Side-chain replacements in a nanobody directed at A3DCH1

The target was the protein with UniProt accession A3DCH1, or the portion of it given below. The site considered here spanned several strands and neighbouring loops, with a mixture of aromatic and charged side chains.

Target sequence: NDLLYERTFDEGLCFPWHTCEDSGGKCDFAVVDVPGEPGNKAFRLTVIDKGQNKWSVQMRHRGITLEQGHTYTVRFTIWSDKSCRVYAKIGQMGEPYTEYWNNNWNPFNLTPGQKLTVEQNFTMNYPTDDTCEFTFHLGGELAAGTPYYVYLDDVSLYDP

The binder was a nanobody (VHH) that started as: QLQLVESGGGLVQPGGSLRLSCEASGFTFSSYAMGWYRQAPGKQRELVAFISSGGSTNYADSVKGRFTISRDNAKNTVYLQMNSLRPEDTAIYYCAKDRGHPWGSEDYWGKGTPVTVSS

Predicted starting complex, target first:
Amino acid sequence: NDLLYERTFDEGLCFPWHTCEDSGGKCDFAVVDVPGEPGNKAFRLTVIDKGQNKWSVQMRHRGITLEQGHTYTVRFTIWSDKSCRVYAKIGQMGEPYTEYWNNNWNPFNLTPGQKLTVEQNFTMNYPTDDTCEFTFHLGGELAAGTPYYVYLDDVSLYDP
Amino acid sequence: QLQLVESGGGLVQPGGSLRLSCEASGFTFSSYAMGWYRQAPGKQRELVAFISSGGSTNYADSVKGRFTISRDNAKNTVYLQMNSLRPEDTAIYYCAKDRGHPWGSEDYWGKGTPVTVSS
Repeated sequence: NDLLYERTFDEGLCFPWHTCEDSGGKCDFAVVDVPGEPGNKAFRLTVIDKGQNKWSVQMRHRGITLEQGHTYTVRFTIWSDKSCRVYAKIGQMGEPYTEYWNNNWNPFNLTPGQKLTVEQNFTMNYPTDDTCEFTFHLGGELAAGTPYYVYLDDVSLYDP
Repeated sequence: QLQLVESGGGLVQPGGSLRLSCEASGFTFSSYAMGWYRQAPGKQRELVAFISSGGSTNYADSVKGRFTISRDNAKNTVYLQMNSLRPEDTAIYYCAKDRGHPWGSEDYWGKGTPVTVSS
């Protein structure tokens, strides 16, 4: 059972994926064809201004409930036309912003021309929480020289 | 002081139309994405429509083709045009400025404007 409403973007839809702009960050989004892959579409984030902080530019999916004691599989494919970093996390969308998965606090490095596919497990050791989001932070020190694109595809949060 | 004030809700017959407005103050409106959420009795608040600072939009399947989000940066206002309303659209509708990280964030929701669709 997957907790994400939209995972492949192949129908040209991206709801409920959306963006966040904060502290000077500026971005926009579209669902676009992946070159050389007929029928495959991806969520494309345009990073226009990196802003002051890592969280100043985000793409995110809300409406997630994590149940205590469950082990989830996180999977996504992400790439960019520039060398940049992305800090991915699953956690609370409000105070106190607890992070339940965040790749052990390490951003991922993106290399132009290379898709990165990530697959990891984590166990929800906290009480059940229905205030969760899956978000990618791309602002501040994480960013490359703007403007540039970051693409997300085949994203999953699976509860076997 | 950040404020979001919704208006335009009311009672309407099925098939009718309403236009919701949300007037923002206390922040640089043109720099932020905005959203409309709704909450029906006994349900969680759900995103209905989203508009980026650059004008790109996204809609829940249940409202796509019937609802249109727009913004007027000169008036610091985001709108939701709701057409072909159905009883299942009955809810309190909230305008939202989405938050970033915990530091510096404040309340992001208006008080809501109720919409009732019934015969």

All structures and effects reported here came from computational prediction of the interface, not from measurement. Residues were numbered sequentially along each chain, without an antibody numbering scheme. Every replacement was made in the binder, and each trial was compared with the baseline, the best design up to that point. The first baseline was the starting nanobody, which could not be placed reliably on the target.

Trial 1. The variant with Ala96→Thr and His101→Thr, both in the CDR3 loop, was predicted to bind as poorly as the baseline. Neither design had a dependable position on the target, so no contacts could be assigned. The pair was dropped.

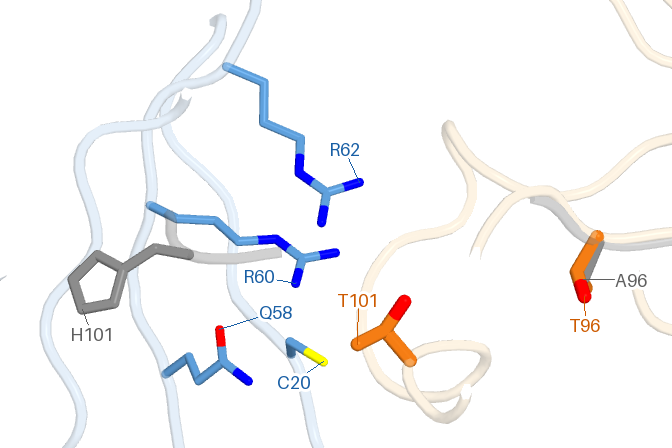
Ala96→Thr and His101→Thr are shown with target Cys20, Gln58, Arg60 and Arg62, the old binder overlaid on the new pose (old side chains gray, new ones orange, target residues blue). In every panel, a dashed line is a polar contact in that particular model; only those that persist from model to model count as bonds in the text.

Trial 2. Introducing His101→Ser, Trp103→Tyr and Ser105→Asp into CDR3 gave no shift in predicted binding. With two smaller side chains and an added negative charge, the placement remained uncertain, and the baseline stood.

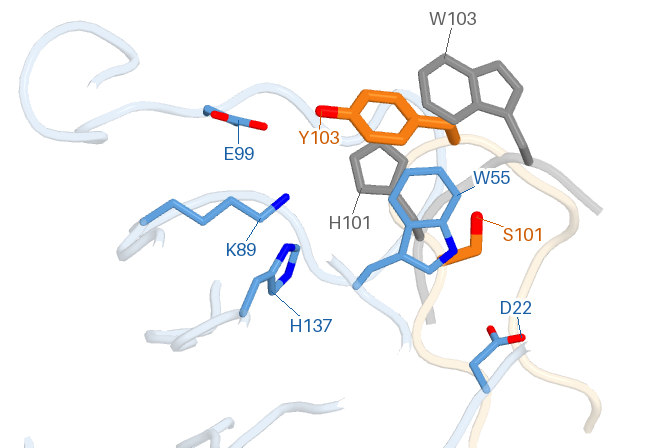
His101→Ser and Trp103→Tyr are shown with target Asp22, Trp55, Lys89, Glu99 and His137.

Trial 3. Judged against the baseline, Asn58→His in CDR2 with His101→Thr in CDR3 conferred no change in modelled binding. There was still no trustworthy interface to examine, and neither was kept.

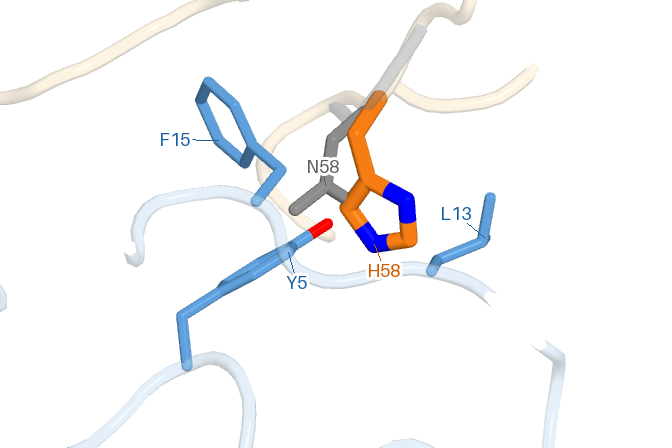
Asn58→His is shown in overlay with target Tyr5, Leu13 and Phe15.

Trial 4. The variant with Ser56→Ile and Asn58→Tyr was expected to bind as weakly as the baseline. Adding aliphatic and aromatic bulk to CDR2 did not settle the binder on the target, and the pair was discarded.

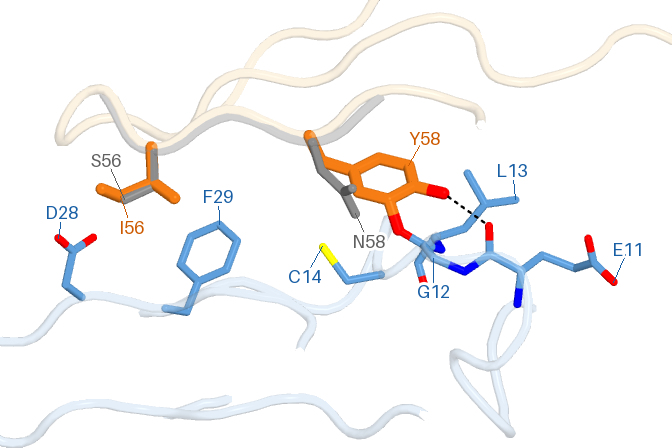
Ser56→Ile and Asn58→Tyr are shown in overlay with target Leu13, Cys14, Asp28 and Phe29.

Trial 5. Introducing Gly35→Ala in CDR1 and His101→Thr in CDR3 left predicted binding equally poor. The binder's position stayed unresolved, so no contacts distinguished the two designs. The variant nevertheless became the baseline, carrying both replacements forward.

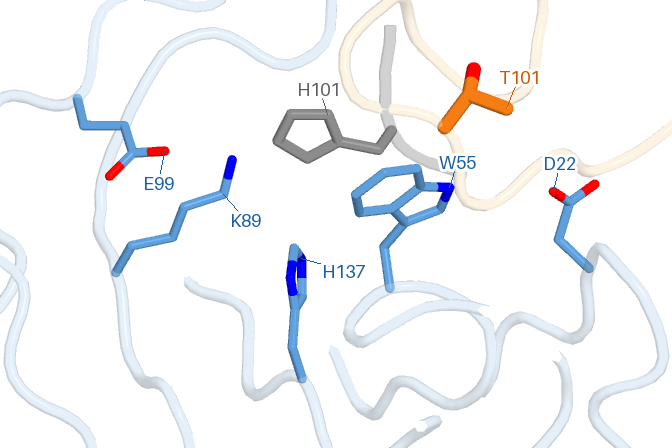
His101→Thr is shown with target Asp22, Trp55, Lys89, Glu99 and His137.

Trial 6. Relative to the baseline, Ala35→Gly in CDR1 with Glu106→Pro in CDR3 conferred no change in computed binding. Restoring glycine and exchanging an acidic residue for a rigid proline yielded no credible complex. The trial 5 design was retained.

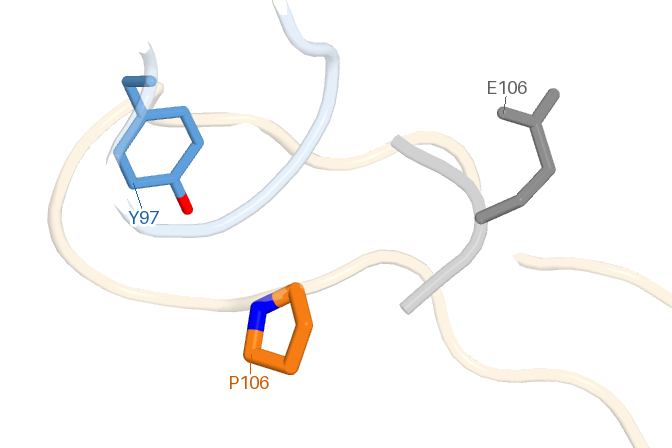
Glu106→Pro is shown in overlay with target Tyr97.

Trial 7. The variant with Ala35→Ser, Thr101→Ser and Trp103→Tyr was predicted to bind more tightly than the baseline. A defined interface now appeared, in which CDR3 rested Ser101 against target Trp55 and Tyr103 against target Tyr97, both aromatic loop residues. Ser35 in CDR1 made no consistent target contact, so any contribution was presumably indirect, perhaps through supporting CDR3. Ser101 and Tyr103 had not sufficed in trial 2, alongside Gly35 and Asp105, which suggested that position 35, position 105 or both also mattered. All three replacements were kept.

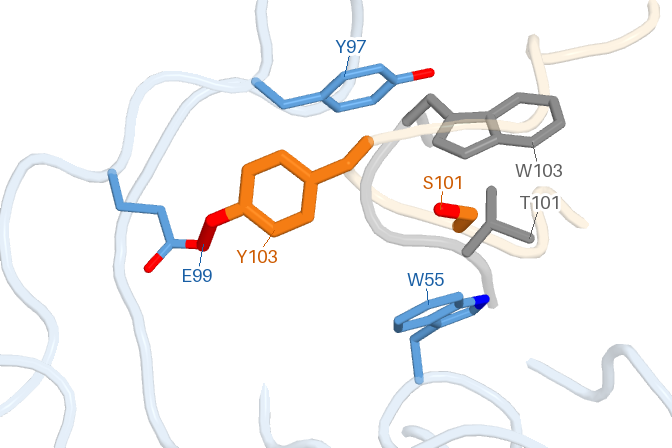
Trp103→Tyr and Thr101→Ser are shown in overlay with target Trp55, Tyr97 and Glu99.

Trial 8. Introducing Asp61→Tyr in the framework and Ser101→Thr in CDR3 improved predicted binding. Asp61 had lain against target Tyr5 and hydrogen-bonded to it, whereas Tyr61 only grazed target Tyr5 and Phe15. Residue 101, now a methyl group larger, shifted its packing from target Trp55 to Tyr97. These contacts did not clearly explain the gain, and neither replacement was isolated. Both entered the baseline.

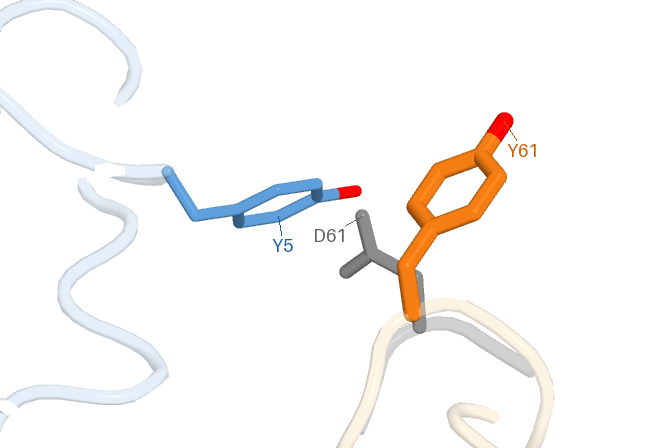
Asp61→Tyr is shown with target Tyr5.

Trial 9. Judged against the baseline, Gly100→Asn in CDR3 conferred essentially no change in modelled binding. Gly100 had hydrogen-bonded to target Asp22 through its backbone. Asn100 also bonded to Asp22 and packed against both it and target Trp55. Elsewhere, binder Tyr32 gained packing and a hydrogen bond with Asp22, and binder Thr101 a hydrogen bond to target Tyr97. The cost of desolvating polar groups or losing glycine's backbone freedom may have offset these additions. Gly100 was retained.

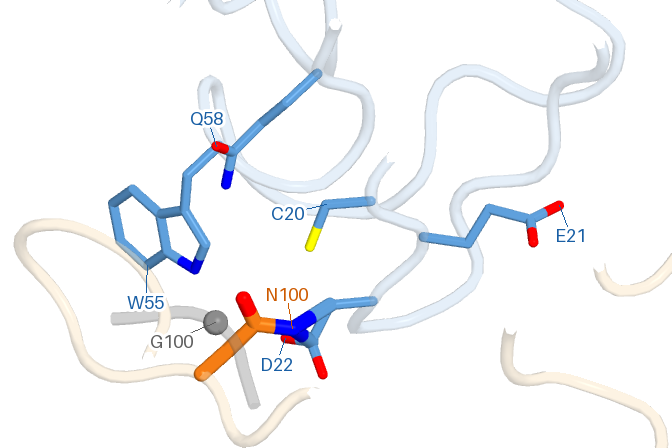
Gly100→Asn is shown with target Cys20, Glu21, Asp22, Trp55 and Gln58.

Trial 10. The variant with Ser35→Gly, Tyr61→Asp and Thr101→Asn was predicted to bind far less tightly than the baseline. The binder lost its defined placement, including the packing of Thr101 against target Tyr97 and the light contacts of Tyr61. Asp61 had been compatible with a defined interface in trial 7, making positions 35 and 101 the likelier causes, though neither was tested alone. The variant was rejected.

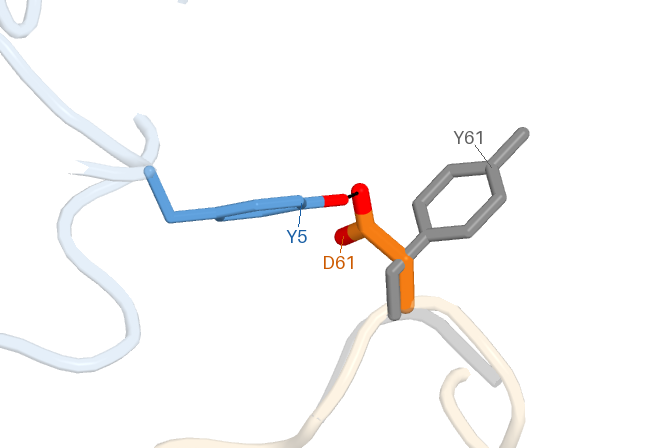
Tyr61→Asp is shown with target Tyr5.

Trial 11. Introducing Asn58→Thr in CDR2 improved computed binding. Asn58 had packed against target Cys14, Phe15 and Phe29 and hydrogen-bonded to the backbone of target Trp17. Thr58 kept the Phe29 contact and bonded to the backbone of Phe15 instead. Although it touched less of the target, threonine may have fitted better by offering a hydroxyl to the backbone and a methyl group to the aromatic ring. It was carried forward.

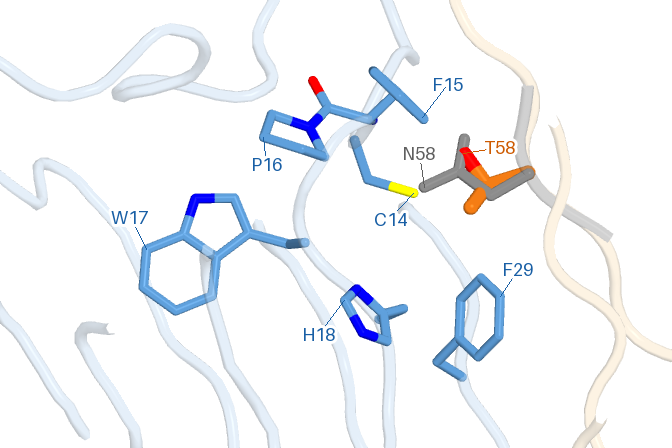
Asn58→Thr is shown with target Cys14, Phe15, Trp17 and Phe29.

Trial 12. Relative to the baseline, Ser35→Gly, Thr58→Asn and Tyr103→Trp conferred greatly diminished predicted binding. In the baseline, Thr58 had engaged target Phe15 and Phe29, while Tyr103 had leaned on target Tyr97 and bonded through its own backbone to target Lys89. With the three starting residues restored, no reliable complex remained. Asn58 had been tolerated earlier, so the collapse more probably arose at position 35 or 103. The baseline stood.

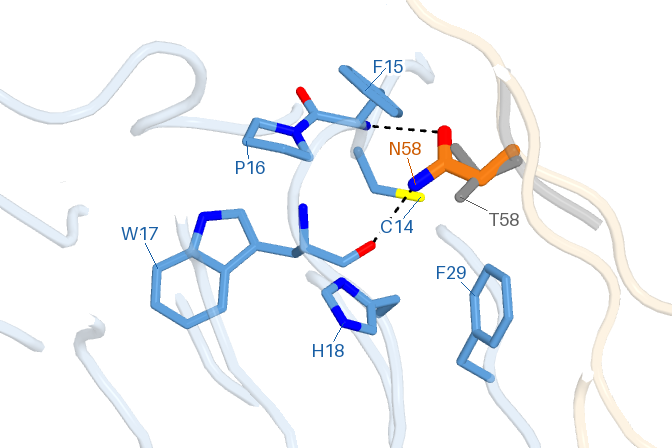
Thr58→Asn is shown with target Cys14, Phe15, Trp17 and Phe29.

Trial 13. The CDR3 variant with Pro102→Gln, Ser105→Thr and Asp107→Gln was expected to bind more tightly than the baseline. Ser105 had hydrogen-bonded to target Arg60 and Arg62; Thr105 bonded to target Gln58 and Arg60 and packed against Cys20 and Asp22. Gln102 only brushed target Trp55, where proline had packed. Gln107 gave up the aspartate's salt bridge with Arg62 for marginal contact with both arginines. Binder Tyr32 also came to rest against target Glu21. The added packing may have outweighed the losses, but the individual effects could not be separated. All three were kept.

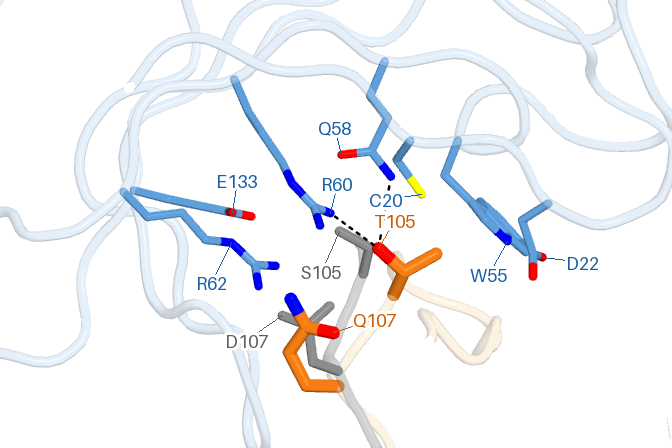
Ser105→Thr and Asp107→Gln are shown with target Cys20, Asp22, Gln58, Arg60 and Arg62.

Trial 14. Introducing Ser31→Asp and Ala33→Ser into CDR1 improved predicted binding. Ala33 had hydrogen-bonded to target Glu21 through its backbone, whereas Ser33 offered a hydroxyl, a good partner for a carboxylate. Residue 31 stayed peripheral, skimming target Glu21 and Gly25 before and Glu21 and Lys26 afterwards, where the lysine might have attracted its new charge. Binder Gln107 also gained a hydrogen bond to target Arg62. The pair was adopted, with neither tested separately.

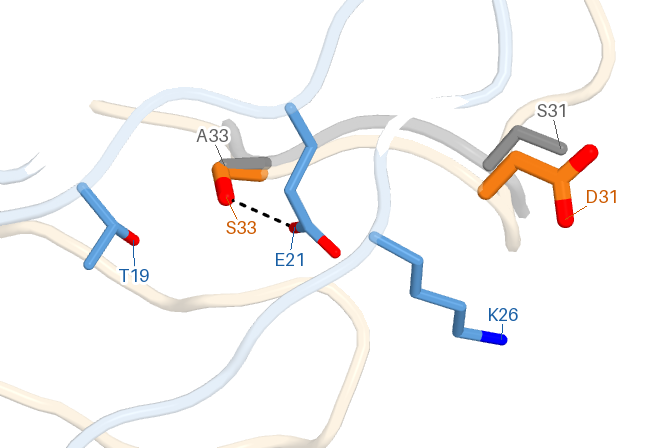
Ala33→Ser and Ser31→Asp are shown with target Thr19, Glu21 and Lys26.

The trial 14 design was the best overall, with a confidently modelled interface and far better predicted binding than the start. Its retained replacements gave Asp31, Ser33, Ser35, Thr58, Tyr61, Thr101, Gln102, Tyr103, Thr105 and Gln107.

Final sequence: QLQLVESGGGLVQPGGSLRLSCEASGFTFSDYSMSWYRQAPGKQRELVAFISSGGSTTYAYSVKGRFTISRDNAKNTVYLQMNSLRPEDTAIYYCAKDRGTQYGTEQYWGKGTPVTVSS

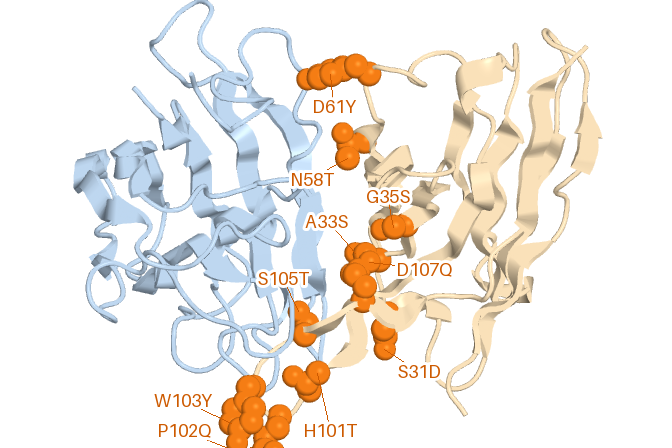
The final complex is shown with the target in pale blue, the binder in pale orange and the side chains that differ from the start as orange spheres.

Overall, the predictions favored nonpolar cover for target Leu13, Phe15, His18 and Phe29, supplied largely by binder Leu47, Phe50, Ala60 and Tyr61. In the final complex, Thr58 and Tyr61 both bonded to the Phe15 backbone, and Tyr61 also reached target Glu6. Threonine at 58 was the only gain traced to a single replacement. The target's acidic residues were met by small hydrogen-bond donors: binder Ser33 and Ser53 at Glu21, Ser52 and Ser56 at Asp28, and the Gly100 backbone at Asp22.

In CDR3, the favored designs set Thr101 and Tyr103 against target Tyr97, Thr105 against target Cys20, Asp22 and Gln58, and Asp98 in a salt bridge with target Arg60. A neutral glutamine at 107 sufficed opposite target Arg62. The predictions also favored keeping Ser35 despite its lack of steady target contact, and avoiding the combinations that paired Gly35 with Asn101 or Trp103. They did not reward extra contacts for their own sake, since asparagine touched more of the target at binder positions 58 and 100 without a predicted benefit.